User: The target is a predicted acetyltransferase from Peptoniphilus ivorii, possibly just one domain: MKFTESLPAVEAYNALRLSSGIGNAKAPAQVRRALAGSLYVISGYDGEKLVAMGRIVGDGGITYGIADVMVDRAYQGKGLGEEIVSRIDDWLDANTEGECFIMLLANAGAARFYARHGFRYVDPKMVGMLRT

The starting design is a 68-residue minibinder: MSPEEREERLRFLLYRARRAFRLIKEKNPEMTGEEVAARVFRLAAHRYGLTPEEERAVLALLAELVAS

Predicted complex (target, then binder):
Amino acid sequence: MKFTESLPAVEAYNALRLSSGIGNAKAPAQVRRALAGSLYVISGYDGEKLVAMGRIVGDGGITYGIADVMVDRAYQGKGLGEEIVSRIDDWLDANTEGECFIMLLANAGAARFYARHGFRYVDPKMVGMLRT
Amino acid sequence: MSPEEREERLRFLLYRARRAFRLIKEKNPEMTGEEVAARVFRLAAHRYGLTPEEERAVLALLAELVAS
Repeated sequence: MKFTESLPAVEAYNALRLSSGIGNAKAPAQVRRALAGSLYVISGYDGEKLVAMGRIVGDGGITYGIADVMVDRAYQGKGLGEEIVSRIDDWLDANTEGECFIMLLANAGAARFYARHGFRYVDPKMVGMLRT
Repeated sequence: MSPEEREERLRFLLYRARRAFRLIKEKNPEMTGEEVAARVFRLAAHRYGLTPEEERAVLALLAELVAS
């Protein structure tokens, strides 16, 4: 298993979206803009096959999002998600100072996993809001 | 929290603190070890909500790293 910060190919990204179950493929131009606009991208390969990834978006100072934490279904339950989030934590530790907002949308079954990494549900005085 | 869960959490906290110290020191060569340790402690306290016992353990580790 090899991890790299090089951006994955558009086709590999979309294949992983499908094989991980996170959602549908995205238009190639949209994928290119998203990957290029990310602050950080970490990708895991089994040989030439993209099997895991995650990325950080944000303004580089105050507000960050963690997106596309994805593991191929055949590779789930093997610690790859933990490795991806550990590398995301490394980047955040090295590249942020002081308090900032780091947000994500978790699959319902992943809450305890993210809680170990310090994520919590939004404060009772605030709620998350979504538009698609 | 069970004793096993407490021990696992503490190992995780210490693992993260050690890595953060190294990474921050590497990216900020002008910072003293003490300054790096203080930043690591603030990050850990904010991110995980440390108990007094966990604070003592993390601070003890950071003191060792500063001295080495």

How does it sit?

Advisor: Two binder helices face a largely acidic patch. On the first, Arg16 and Arg19 form salt bridges with target Asp90, and Arg16 also pairs with Asp93. On the second, Arg47 pairs with target Asp93, Arg39 and His46 meet the loop from Thr96 to Glu99, and Tyr48 rests against His117 and Gly118. All structures and outcomes here are computed rather than measured, with each effect reflecting how a modelled interface is rated.

User: What does L43I do to the binder?

Advisor: The mutant underperforms in silico. Either side chain on the second helix only grazes target Asp93. Binder Arg16 loses its hydrogen bond to target Ser86 while Arg39 gains one to the Asp93 backbone, so the cost may be indirect.

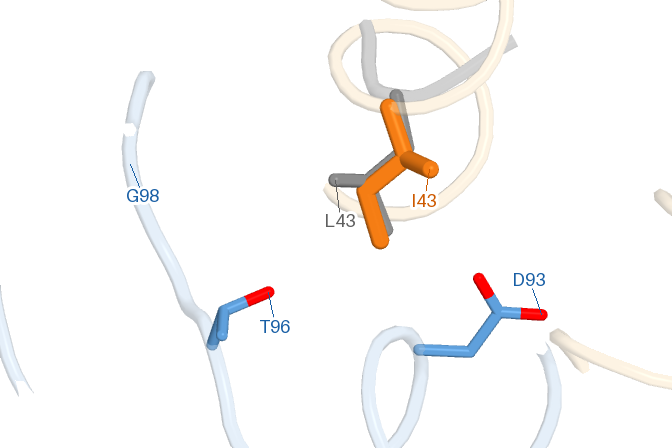
L43I near target Asp93, Thr96 and Gly98, with the old side chain gray, the new one orange and target residues blue. The close-ups each come from a single predicted structure, whose polar contacts are dashed; the text counts only contacts that most of the models share.

User: And H46Q?

Advisor: Predicted binding is essentially unchanged. Glutamine lies against target Glu99 as histidine does, suggesting the ring is dispensable. Binder Arg47 gains a hydrogen bond to target Thr96, but the baseline stays.

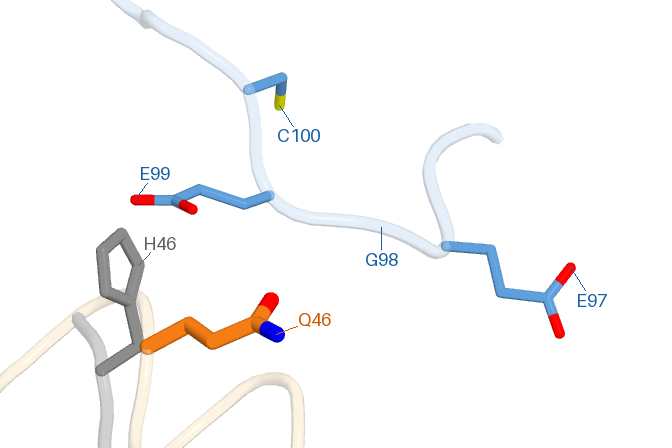
H46Q beside target Glu97, Gly98, Glu99 and Cys100.

User: What about L23H, on the first helix?

Advisor: Predicted binding is weaker. Histidine keeps leucine's contact with target Asp90, but binder Lys27 loses hold of target Ala94 and Asn95, and Arg19 comes near the like-charged target Arg87. The polar ring may unsettle its neighbours.

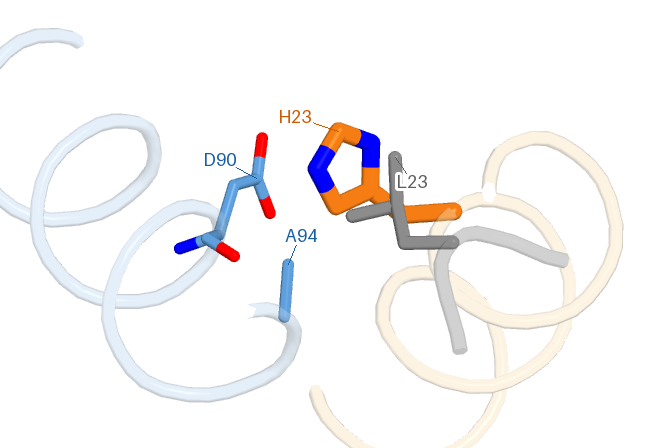
L23H with target Asp90 and Ala94.

User: How does R19K fare?

Advisor: It outperforms in silico and becomes the baseline. Lysine preserves both the packing and the salt bridge with target Asp90, so the contacts don't explain the gain.

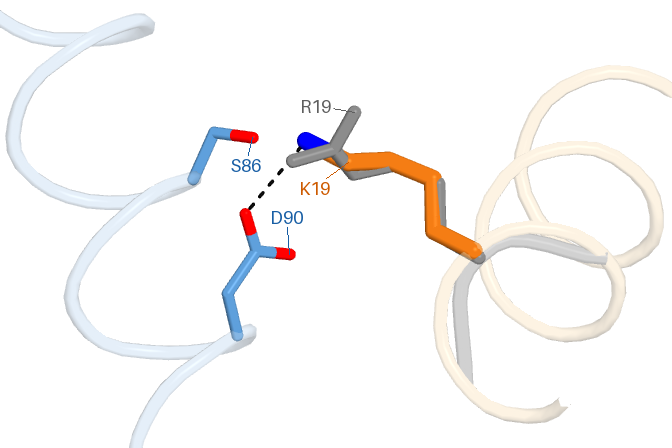
R19K with target Ser86 and Asp90.

User: What happens with Y15F?

Advisor: It performs about the same in silico and is not kept. Both rings, on the first helix, only brush target Ser86, so the hydroxyl seems to contribute little.

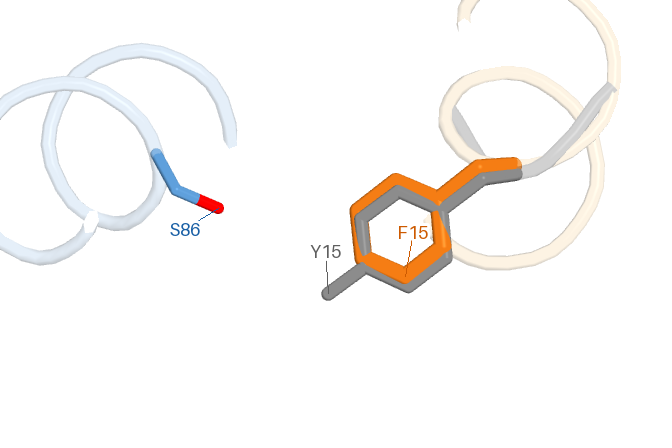
Y15F beside target Ser86.

User: And Y15T?

Advisor: Predicted binding holds level, and Tyr15 stays. Threonine makes no lasting target contact, while hydrogen bonds elsewhere are both gained and lost. The interface apparently does not depend on a ring here.

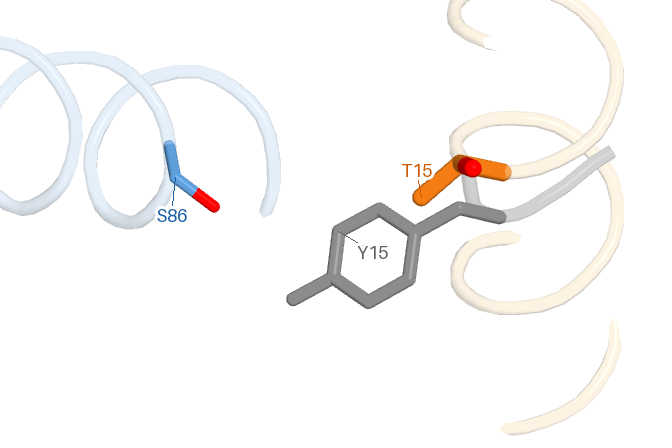
Y15T beside target Ser86.

User: What does K19L do?

Advisor: Predicted binding is far weaker, and the mutant has no reliable placement on the target. Leucine cannot form the salt bridge to target Asp90 that lysine and arginine both make, which suggests this position needs positive charge.

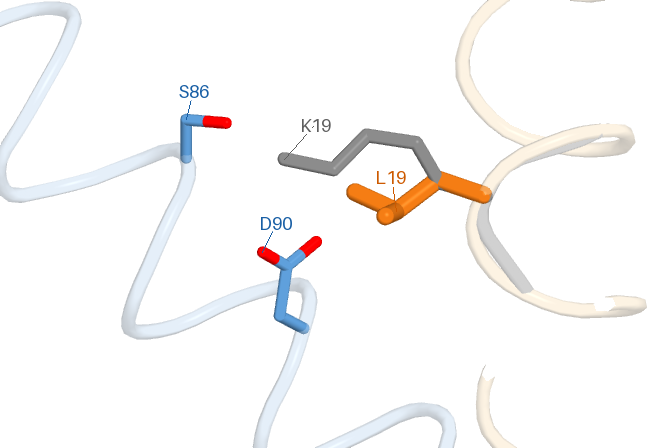
K19L laid onto the baseline's pose, with target Ser86 and Asp90.

User: How about R16L?

Advisor: This mutant underperforms badly in silico, leaving its binding position uncertain. Arginine pairs with target Asp90 and Asp93 and lies against Asp89. Leucine would probably leave that acidic cluster short of a charged partner.

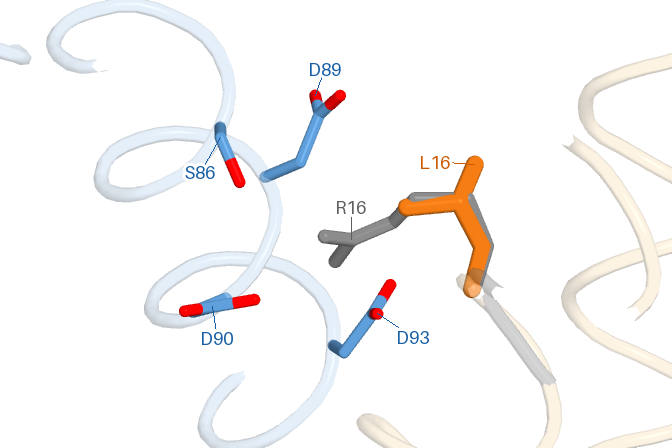
R16L laid onto the baseline's pose, with target Ser86, Asp89, Asp90 and Asp93.

User: And R39F?

Advisor: Predicted binding is much weaker, with no trustworthy docked arrangement. In the baseline, arginine hydrogen-bonds to the backbone of target Ala94 and Thr96 and forms a salt bridge with Glu97. Phenylalanine can do neither, a likely reason for the drop.

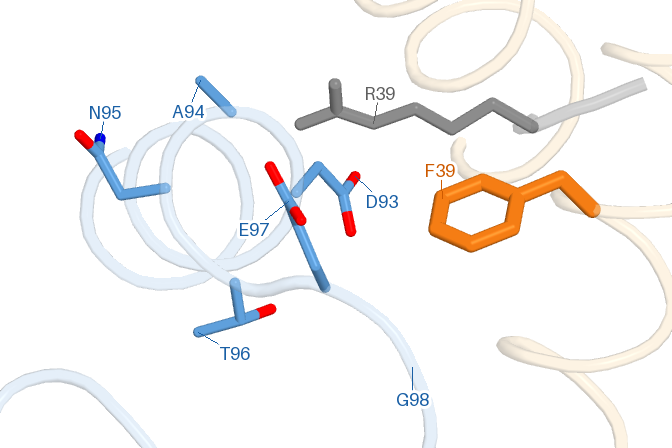
R39F with the target stretch from Asp93 to Gly98.

User: What comes of G49V, in the loop after the second helix?

Advisor: Predicted binding is stronger, making this the new baseline. Glycine has no lasting target contact, whereas valine just reaches target Arg120. Binder Arg47 also gains a hydrogen bond to target Thr96, while Tyr48 leaves His117. Added surface or a less flexible loop might account for the benefit.

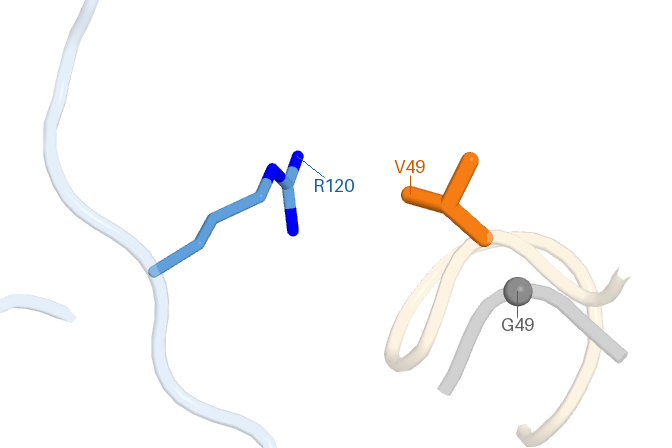
G49V near target Arg120.

User: What about L23I?

Advisor: The mutant outperforms in silico and is carried forward. Leucine rests on target Asp90 alone, while isoleucine also reaches Asp93 and Ala94. Branching closer to the backbone seems to fit this face of the target helix more snugly.

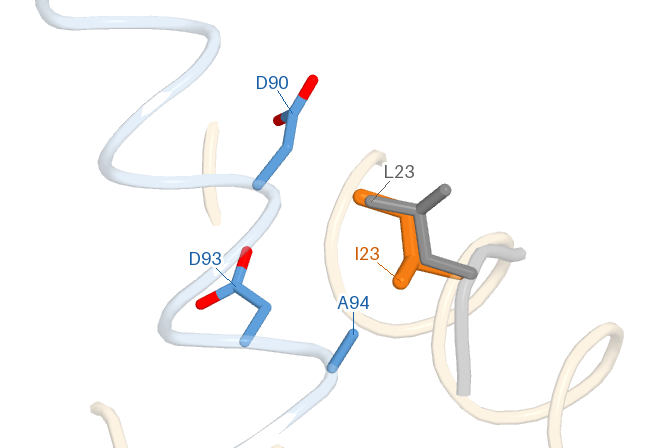
L23I with target Asp90, Asp93 and Ala94.

User: How does A20H fare?

Advisor: It underperforms heavily in silico, and no dependable pose emerges. Alanine, on the first helix, sits directly against target Asp93, the partner of binder Arg16 and Arg47. There is probably no room for a ring.

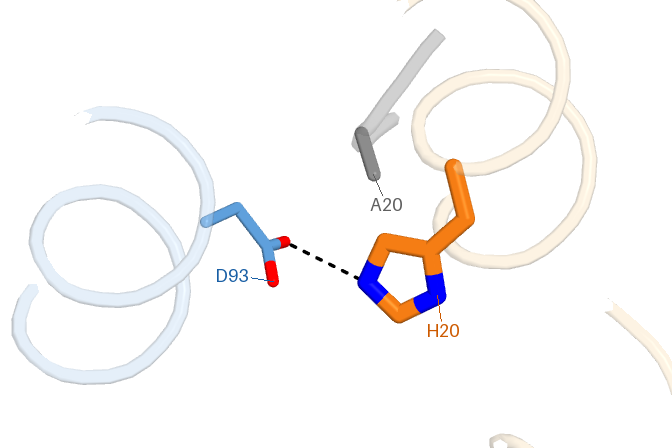
A20H beside target Asp93.

User: And Y48Q?

Advisor: Predicted binding is far weaker. Tyrosine lies against target Gly118, which glutamine hardly reaches. Binder Arg47 and Val49 also lose their packing on target Ile102 and Arg120, respectively. Glycine leaves the backbone exposed, and a broad ring may cover it best.

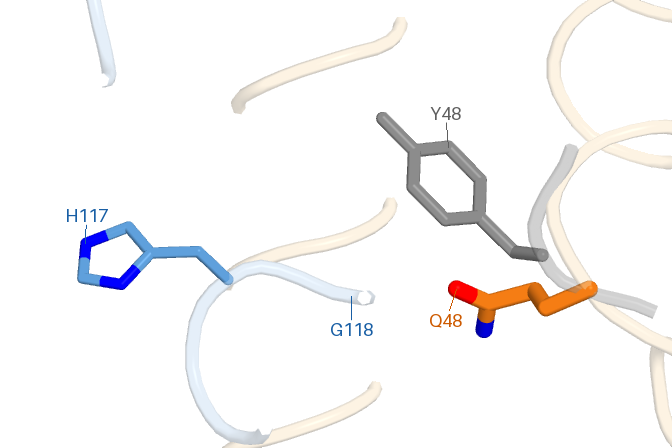
Y48Q with target His117 and Gly118.

User: What does I23A do?

Advisor: In silico, it underperforms by a wide margin. Alanine loses isoleucine's contacts with target Asp90, Asp93 and Ala94. Taken with the leucine and histidine results, this suggests the position needs nonpolar bulk of a particular shape.

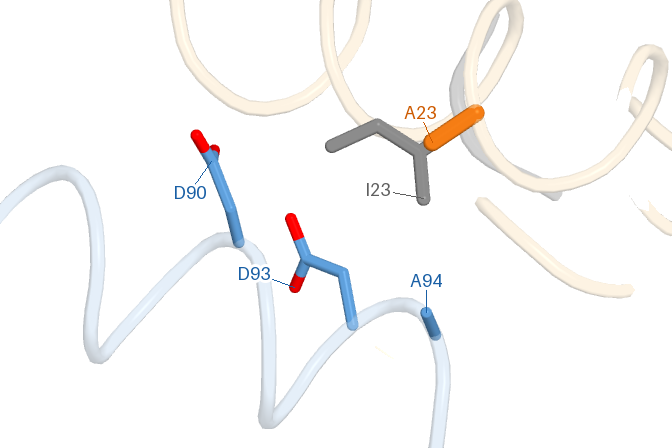
I23A with target Asp90, Asp93 and Ala94.

User: What happens with Y48N?

Advisor: Predicted binding is much weaker. Asparagine only skims target Gly118 and Arg120, and binder Arg47 trades target Ile102 for Leu92. As with glutamine, a small amide seems unable to replace the ring's packing.

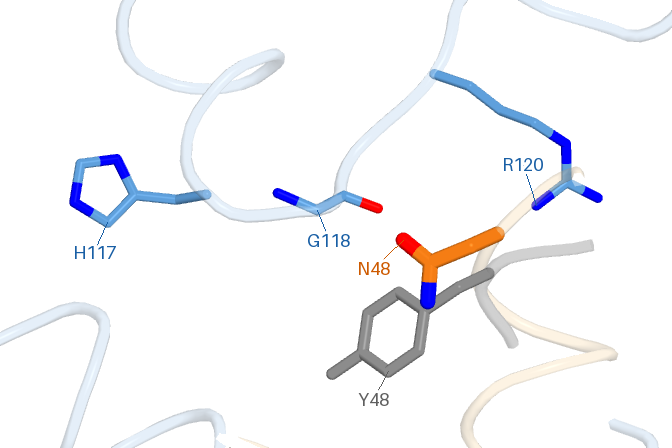
Y48N with target His117, Gly118 and Arg120.

User: How about V49L?

Advisor: It roughly matches the baseline in silico, so valine stays. In the current baseline valine packs against target Arg120, and leucine does likewise. A new hydrogen bond from binder Arg47's backbone to Arg120 brings no clear benefit.

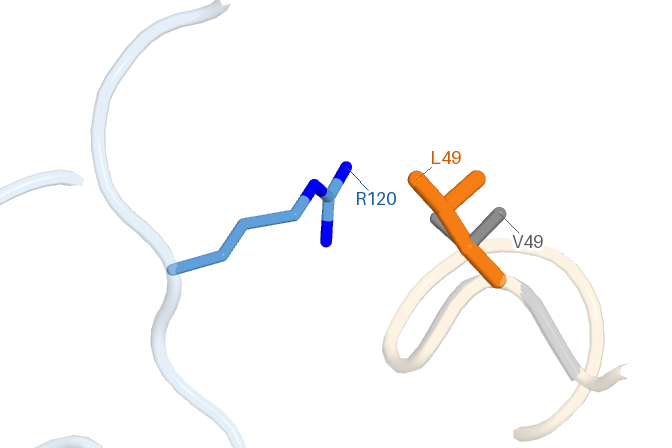
V49L beside target Arg120.

User: And E8F?

Advisor: Predicted binding is about the same, and the mutation is not kept. Glutamate, early in the first helix, only grazes target Arg116, while phenylalanine packs against it. Binder Glu5 also gains a salt bridge with target Arg112, yet these peripheral contacts seem to add little.

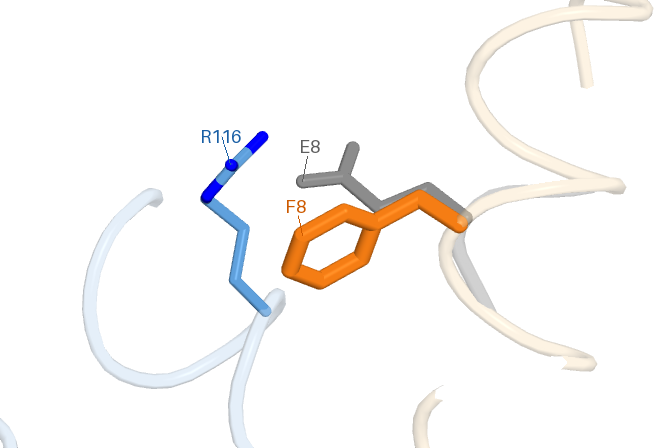
E8F beside target Arg116.

User: Which design is best overall?

Advisor: The one combining R19K, L23I and G49V. It far outperforms the start in silico, with a confidently predicted interface.

Its sequence is: MSPEEREERLRFLLYRARKAFRIIKEKNPEMTGEEVAARVFRLAAHRYVLTPEEERAVLALLAELVAS

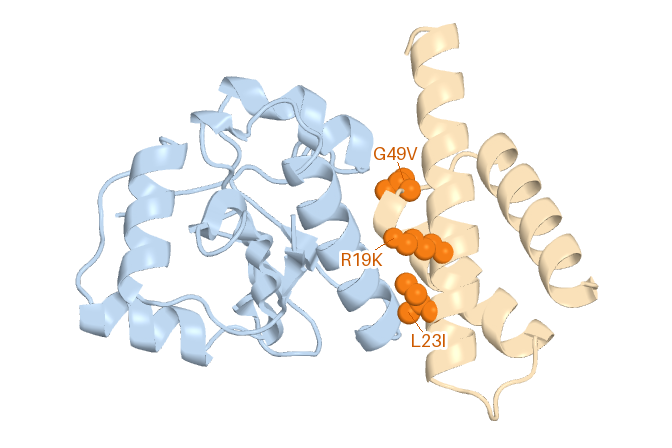
The final complex, with the target pale blue, the binder pale orange and the side chains that differ from the start as orange spheres.

User: What does this target want from a binder?

Advisor: The predictions favor positive charge facing the target's acidic helix: binder Arg16 against Asp90 and Asp93, and lysine over arginine at 19 against Asp90. Binder Arg47 also pairs with Asp93, though it is untested, and Arg39 bonds to the backbone of the adjoining target loop.

Close packing matters too. The predictions favor a small residue at binder position 20, isoleucine at 23, leucine over isoleucine at 43, tyrosine at 48 over target Gly118, and valine or leucine at 49 beside target Arg120. Binder positions 8, 15 and 46 tolerate the substitutions tried.

They argue against nonpolar replacements at binder positions 16, 19 and 39, histidine at 20 or 23, shrinking 23 to alanine, and trading the ring at 48 for an amide.